Nanobody variants against a GYD domain-containing protein

The target is a GYD domain-containing protein from the Terrabacteria group, possibly one domain of it: MPHYVTLMRWTSQGVAGLPAWRERVEDGEQIISEAGGSLVGVYVTLGRYDVVEIFEAPDDETAAEIILKLQRHGAEHTETLRAFTREEAEEIIRKL

The starting design is a nanobody (VHH): QLQLVESGGGLVQPGGSLRLSCAASGFTFGYYYMAWVRQPHGKGLEYIATISIRGRLIWYSDSVKGRFTISRDNAKNTLYLQMNSLKPEDTAMYYCARLRGYGKNGYEDYKGQGTQVTVSS

The two are predicted to dock like this:
């Protein structure tokens, strides 16, 4: 299943709502699961971004739907990358 | 000090019901997804139910779906499994497990000592 890496920076609303951040992560996982995807990992990060989230989705259209639903909460600015696992990348590279 | 202590197992007739409990201590229970895992005698472990921190995401294996209900009480640091319509194939050691990761990408990092459930006529 395709992987996606979402890089997040909290908005002012997102910072104000940090006491409920665990619930926001669970809500996000529900959105992903209901669309047929799966949450892979969530990391609070130092530096330019506040959170890195990794999820699987069946295709790019489903991933876009998930991202738009997450963005409607207004808690994060997001950038999303279509990502390949190490094993998927090895197979792509093998064909070169 | 991390402990998961299962209770509520026993002998029951087919079609009967049992309620398992798991008392958690030594960690912040409300921060972790939890699972029930069972092991029939001489067989491997089977994940049968998982539950998220607020109970909004629940998964059941096909073998128990519709018959078993997982729940949690974060104020009491307790995980539950209501088992209805029990069958002889439900006979197993039942373990409470703490999960890391999410959904299908999750795995247990701690498992209790278990409670025996025996279903026979």
């Amino acid at each position: 299943m395709p992987h996606y890496v979402t890089l997040m920076r909290w908005t002012s609303q997102g910072v104000a709502g940090l006491p409920a951040w665990r619930e926001r992560v669970e809500d996000g996982e529900q959105i992903i699961s209901e669309a047929g995807g799966s949450l892979v990992g969530v990391y609070v990060t130092l530096g330019r971004y506040d959170v890195v989230e990794i999820f699987e989705a069946p295709d790019d259209e489903t991933a876009a739907e998930i991202i738009l639903k997450l963005q409607r909460h207004g808690a994060e600015h997001t950038e999303t990358l279509r990502a390949f696992t190490r094993e998927e990348a090895e197979e792509i590279i093998r064909k070169l | 000090q991390l402990q998961l202590v299962e209770s509520g197992g026993g002998l029951v007739q087919p079609g009967g019901s049992l309620r398992l409990s798991c008392a958690a201590s030594g960690f912040t229970f409300g921060y972790y997804y939890m699972a029930w895992v069972r092991q029939p005698h001489g067989k491997g472990l089977e994940y049968i139910a998982t539950i998220s921190i607020r109970g909004r995401l629940i998964w059941y294996s096909d073998s128990v779906k519709g018959r078993f209900t997982i729940s949690r009480d974060n104020a009491k640091n307790t995980l539950y499994l209501q088992m209805n319509s029990l069958k002889p194939e439900d006979t197993a050691m039942y373990y409470c497990a703490r999960l890391r990761g999410y959904g299908k990408n999750g795995y247990e990092d701690y498992k209790g000592q278990g409670t025996q459930v025996t279903v026979s006529s």

All structures and binding outcomes here are computed predictions, and none is measured. Numbering is sequential along each chain, not an antibody scheme.

The binder's CDR1 and CDR2 sit on an acidic target helix. Its Tyr31 rests against target Arg22, its Tyr33 hydrogen-bonds to target Glu29, and its Ser52, Ile53, Arg54 and Arg56 gather around target Glu26. A second binder stretch, Tyr102 to Asn105, meets the target's strands at Ser38 to Val42 and Glu56. Each variant is one edit to the template, the best design so far.

Y33A cuts back the CDR1 tyrosine that lies against target Glu29 and hydrogen-bonds to it. Note: the edit is expected to weaken the complex. No reliable pose emerges, but alanine likely lacks the reach to replace either contact. Tyr33 stays.

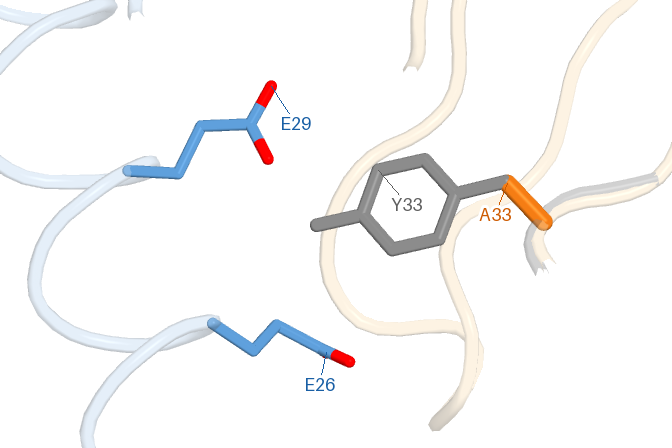
Y33A laid onto the template's pose, with the old side chain gray, the new one orange, and target Glu26 and Glu29 blue. These views use one predicted model apiece and draw its polar contacts as dashes; the discussion ignores those that don't recur across predictions.

K104S replaces the binder lysine that touches target Ser38 and forms a salt bridge with target Glu56. Given this edit, the variant is expected to fall short of the template in binding. Its placement is uncertain, though losing the charge pair is a plausible cost. Lys104 stays.

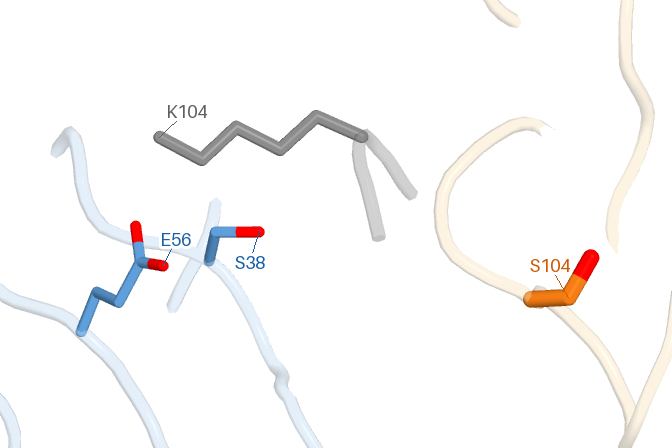
K104S laid onto the template's pose, with target Ser38 and Glu56.

G55R puts arginine in place of a CDR2 glycine that only grazes target Glu26. Relative to the template, it is predicted to bind worse. The model cannot place it with confidence. The loop may need glycine's flexibility or small size more than another charge, and Gly55 is retained.

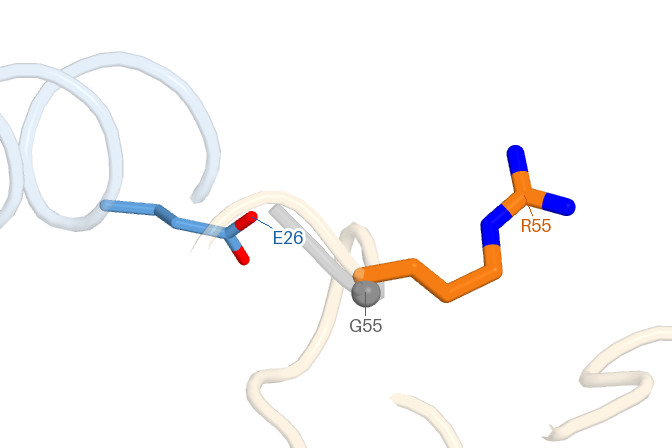
G55R laid onto the template's pose, with target Glu26.

R54G removes a CDR2 side chain that forms salt bridges with target Glu26 and Asp27 and hydrogen-bonds to the backbone of target Glu23. Our model suggests that this hinders recognition of the target. No dependable pose results. Glycine presumably leaves these acids without a positive partner, and Arg54 stays.

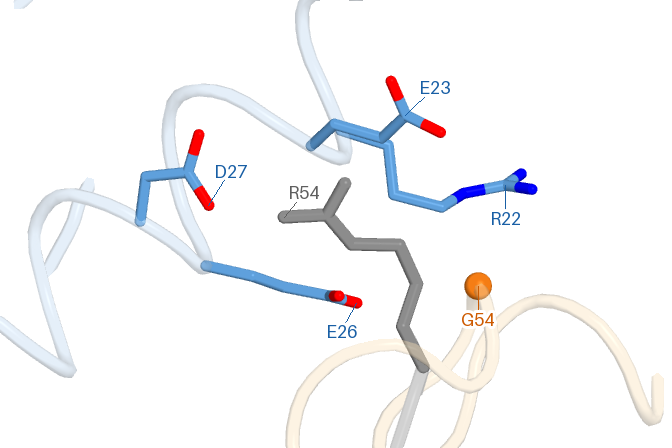
R54G with target Arg22, Glu23, Glu26 and Asp27.

S52I exchanges the CDR2 serine that touches and hydrogen-bonds to target Glu26 for isoleucine. The variant's predicted affinity is lower than the template's. Its pose is unresolved, but a branched hydrocarbon cannot donate that bond and may crowd the carboxylate. The edit is dropped.

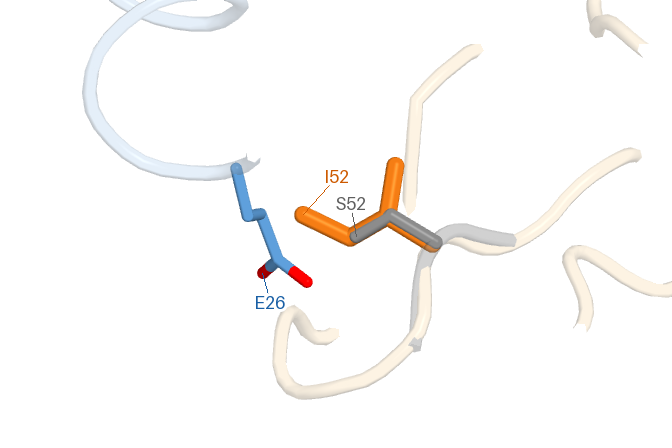
S52I laid onto the template's pose, with target Glu26.

Y31W enlarges the CDR1 aromatic that rests against target Arg22. Note: this edit is expected to strengthen the complex greatly. Trp31 packs against the same arginine, while binder Arg56 loses a hydrogen bond to target Gln30. A broader ring may cover the arginine better in this background, though the contacts do not explain so large a gain. This variant becomes the template.

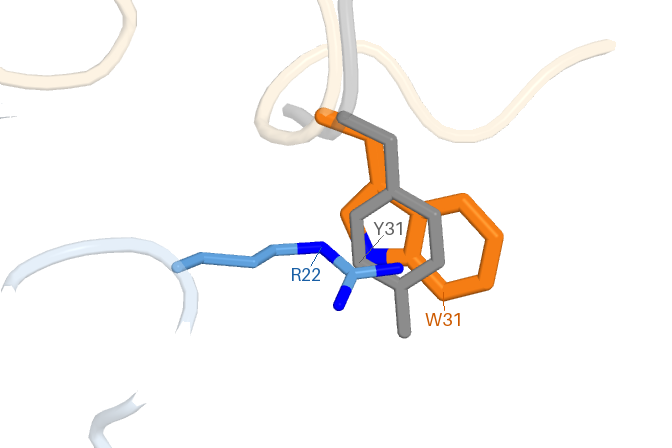
Y31W with target Arg22.

I53Y replaces the CDR2 isoleucine that nestles against target Arg22 and Glu26, its backbone hydrogen-bonded to the latter. Given this edit, the variant is expected to fall far short of the template in binding. No trustworthy pose is found. The ring may be too bulky for this spot on the helix, and Ile53 stays.

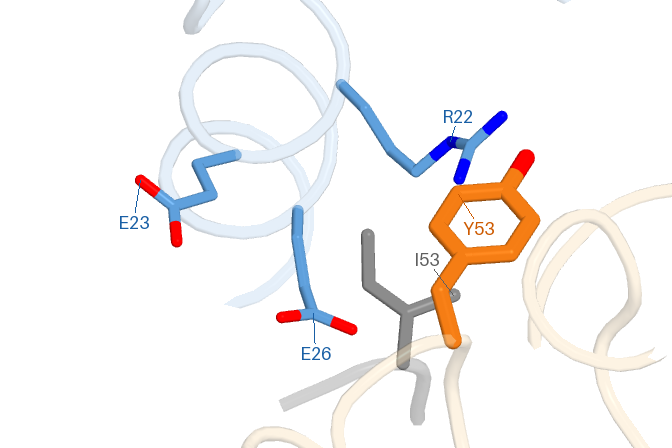
I53Y with target Arg22, Glu23 and Glu26.

R54H puts histidine in place of the CDR2 arginine that engages target Glu23, Glu26 and Asp27. Relative to the template, it is predicted to bind far worse. The binder's position is uncertain. Histidine is shorter and mostly neutral, so, like glycine, it probably cannot supply the far-reaching charge these acids favor. Arg54 is kept.

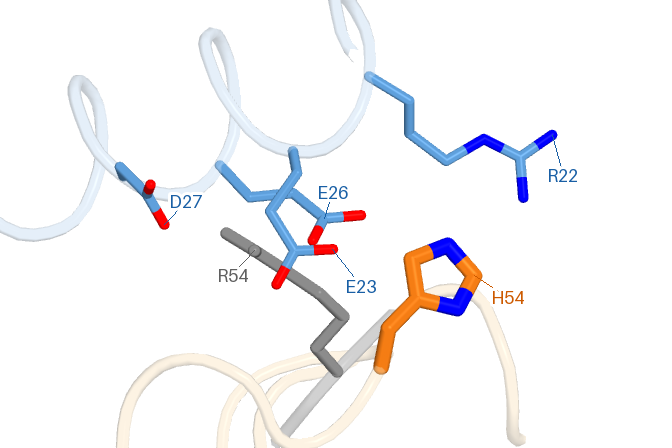
R54H with target Arg22, Glu23, Glu26 and Asp27.

N105R changes a binder asparagine that, in the current template, only brushes Val40 on the target strand. Our model suggests that the edit enhances recognition of the target. Arg105 packs against Val40 and joins binder Lys104 in pairing with target Glu56. Its length and charge likely let it serve both a hydrophobic and an acidic neighbor. The template now carries Y31W and N105R.

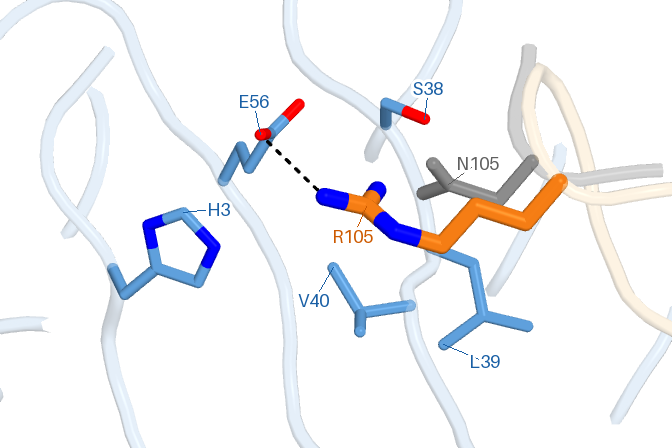
N105R with target His3, Ser38, Leu39, Val40 and Glu56.

G106R adds a side chain at a binder glycine with no lasting target contact. The variant's modelled affinity is higher than the template's. Arg106 forms a salt bridge with target Glu29, and its neighbors gain contacts too: Tyr102 packs against target Val40, Gly103 bonds backbone to backbone with target Leu39, and the Lys104 backbone bonds to target Ser38. The new charge pair may settle this stretch against the strand. G106R joins the template.

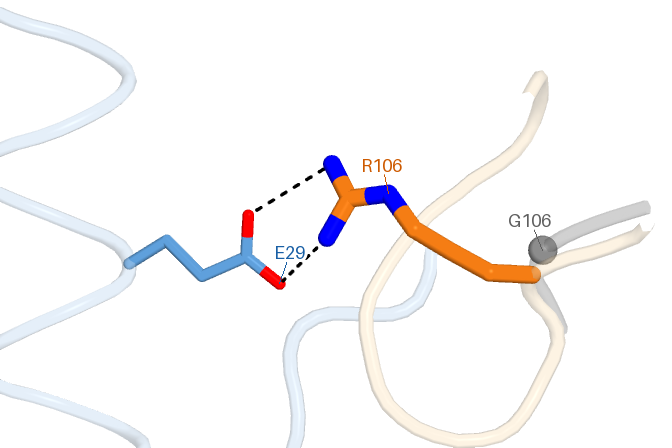
G106R with target Glu29.

E108I swaps a binder glutamate that makes no persistent target contact for isoleucine. Note: the edit is expected to leave the complex essentially unchanged. Ile108 does not engage the target either, so this position is probably too distant for its charge to matter. The template keeps Glu108.

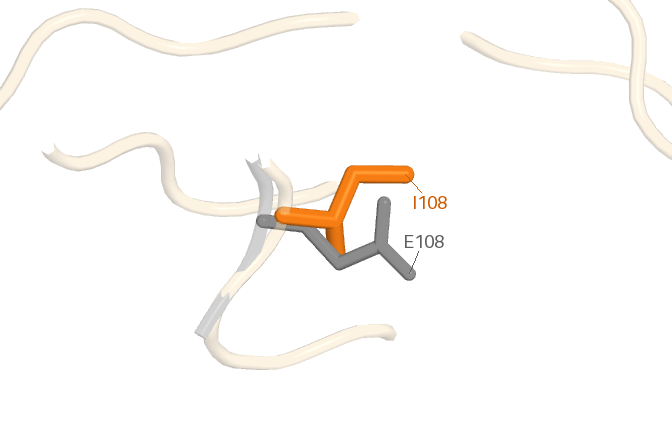
E108I, with no target residue near enough to draw.

S52R places arginine at the CDR2 serine that hydrogen-bonds to target Glu26. Given this edit, the variant is expected to fall far short of the template in binding. The model offers no reliable pose. Arginine complements the acid in charge, yet both it and isoleucine fare worse than serine, which suggests that space is tight. Ser52 stays.

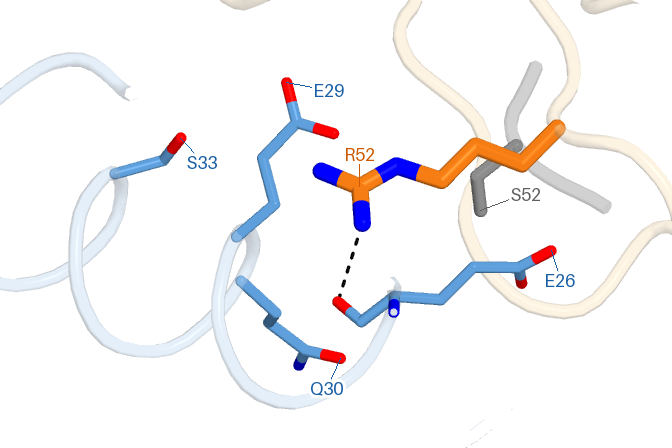
S52R with target Glu26, Glu29, Gln30 and Ser33.

Y33N trades the CDR1 tyrosine that touches and hydrogen-bonds to target Glu29 for asparagine. Relative to the template, it is predicted to bind worse. Asn33 makes no stable contact. Binder Tyr102 leaves target Val40 for Glu29, a backbone bond to target Glu26 passes from binder Ile53 to Gly55, and binder Gly103 loses its bond to target Leu39. Polarity without reach seems insufficient, and Tyr33 stays.

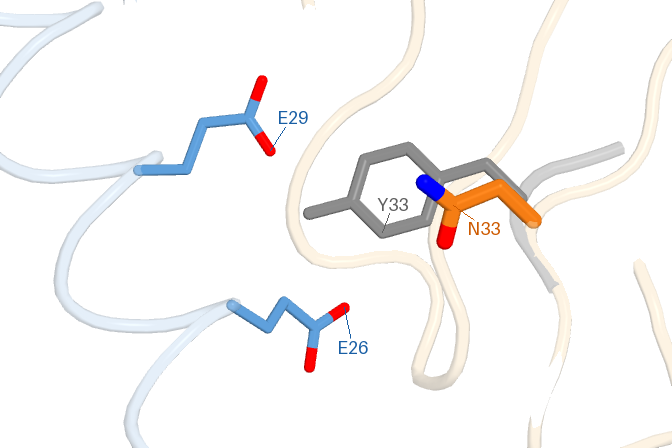
Y33N with target Glu26 and Moreover Glu29.

W31Y restores tyrosine where the binder's tryptophan lies against target Arg22. Our model suggests that this has little effect on recognition. Tyr31 keeps the Arg22 contact, although the bond between binder Gly103 and target Leu39 is lost. Tryptophan's earlier advantage appears to depend on context, perhaps mattering less once Arg105 and Arg106 help hold the binder. The template keeps Trp31.

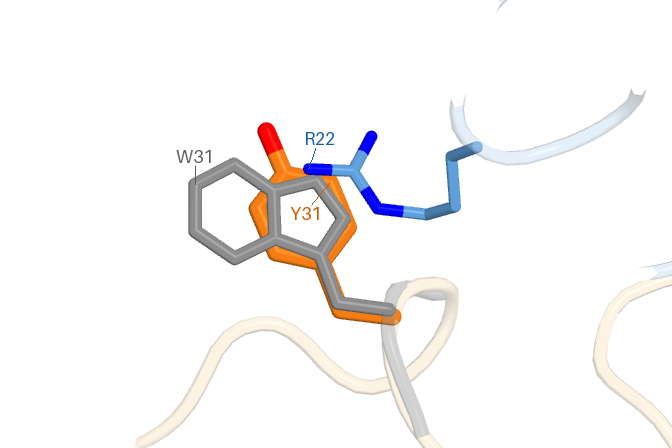
W31Y with target Arg22.

R106K substitutes lysine for the binder arginine paired with target Glu29. The variant's computed affinity is lower than the template's. Lys106 keeps the salt bridge, but binder Gly103 loses its backbone bond to target Leu39. That bond also disappears with W31Y at no clear cost, so it is an incomplete explanation. Arginine's broad, flat tip may simply fit the carboxylate better. Arg106 stays.

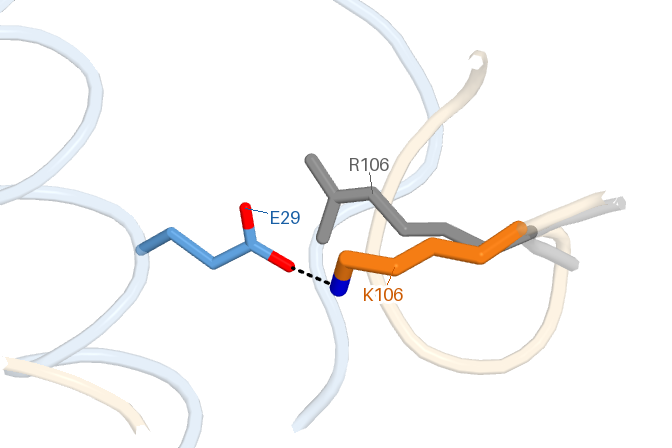
R106K with target Glu29.

Y33A, now made in the current template, again removes the binder ring and hydroxyl that meet target Glu29. Note: the edit is expected to weaken the complex. Ala33 has no lasting hold on the target. As with asparagine, binder Tyr102 trades target Val40 for Glu29, binder Gly55 gains a backbone bond to target Glu26, and binder Gly103 releases target Leu39. Tyr33 is retained, and may support the neighboring stretch as well as making its own contacts.

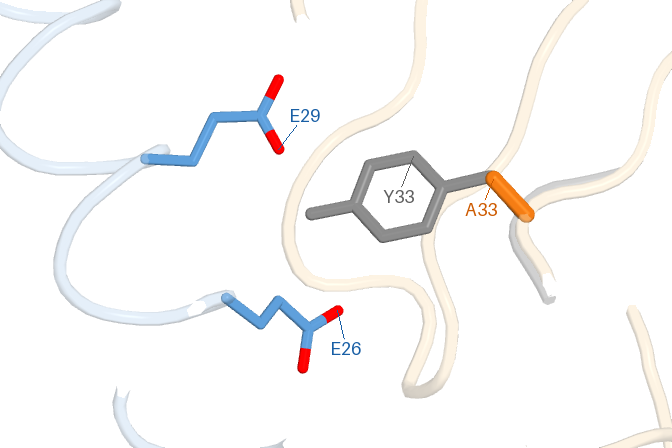
Y33A with target Glu26 and Glu29.

R56T shortens the CDR2 arginine that now leans on target Glu26 and bonds to it through the binder backbone. Given this edit, the variant is expected to fall short of the template in binding. Thr56 keeps the backbone bond and adds a side-chain bond to Glu26, but binder Ile53 stops packing against that residue and binder Gly103 loses its bond to target Leu39. Lost packing and positive charge probably outweigh the new bond. Arg56 stays.

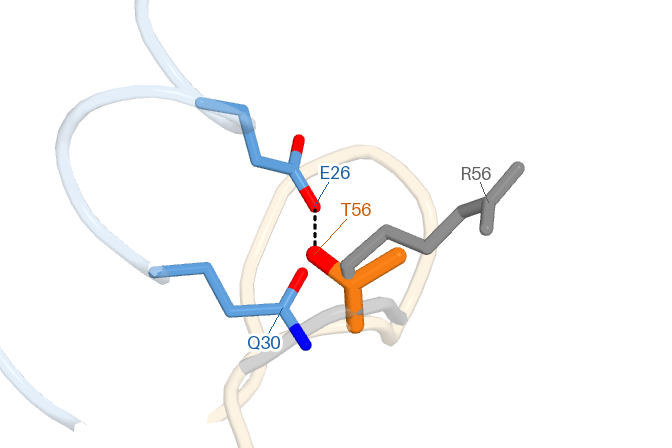
R56T with target Glu26 and Gln30.

The best design overall carries Y31W, N105R and G106R, has a confidently modelled interface, and is predicted to bind far better than the start: QLQLVESGGGLVQPGGSLRLSCAASGFTFGWYYMAWVRQPHGKGLEYIATISIRGRLIWYSDSVKGRFTISRDNAKNTLYLQMNSLKPEDTAMYYCARLRGYGKRRYEDYKGQGTQVTVSS

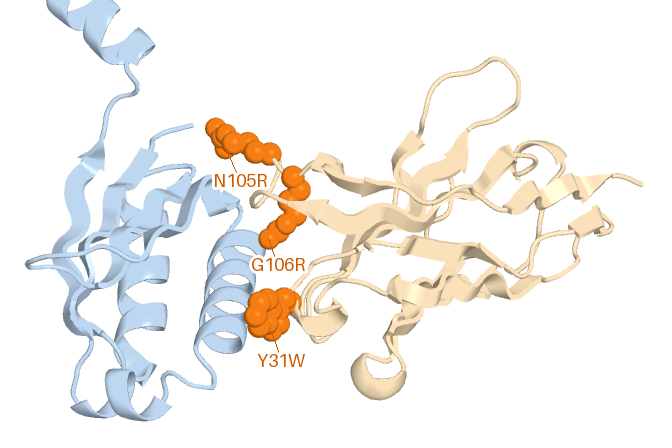
The whole final complex, with the target pale blue, the binder pale orange, and the side chains from Y31W, N105R and G106R as orange spheres.

The predictions favor a binder that brings well-placed positive charge to this target's acids. On the helix, target Glu26 is the center of the CDR2 contacts. The binder does best there with a small hydrogen-bonding serine at 52, a compact hydrophobic isoleucine at 53, glycine at 55, and arginines at 54 and 56, with Arg54 also reaching target Asp27. Target Glu29 is best served by binder Tyr33 and by arginine, in preference to lysine, at 106. Target Arg22 takes an aromatic at binder position 31, where tryptophan helps greatly in the starting design but tyrosine does about as well in the final one.

Along the strands, the predictions favor long, positive binder side chains at 104 and 105 for target Glu56, while binder Tyr102 covers target Leu39 to Val42. Binder position 108 appears tolerant. The changes to avoid are added bulk at 52, 53 or 55, even with a complementary charge, a shortened side chain at 33, and loss of the positive residues at 54, 56 or 104.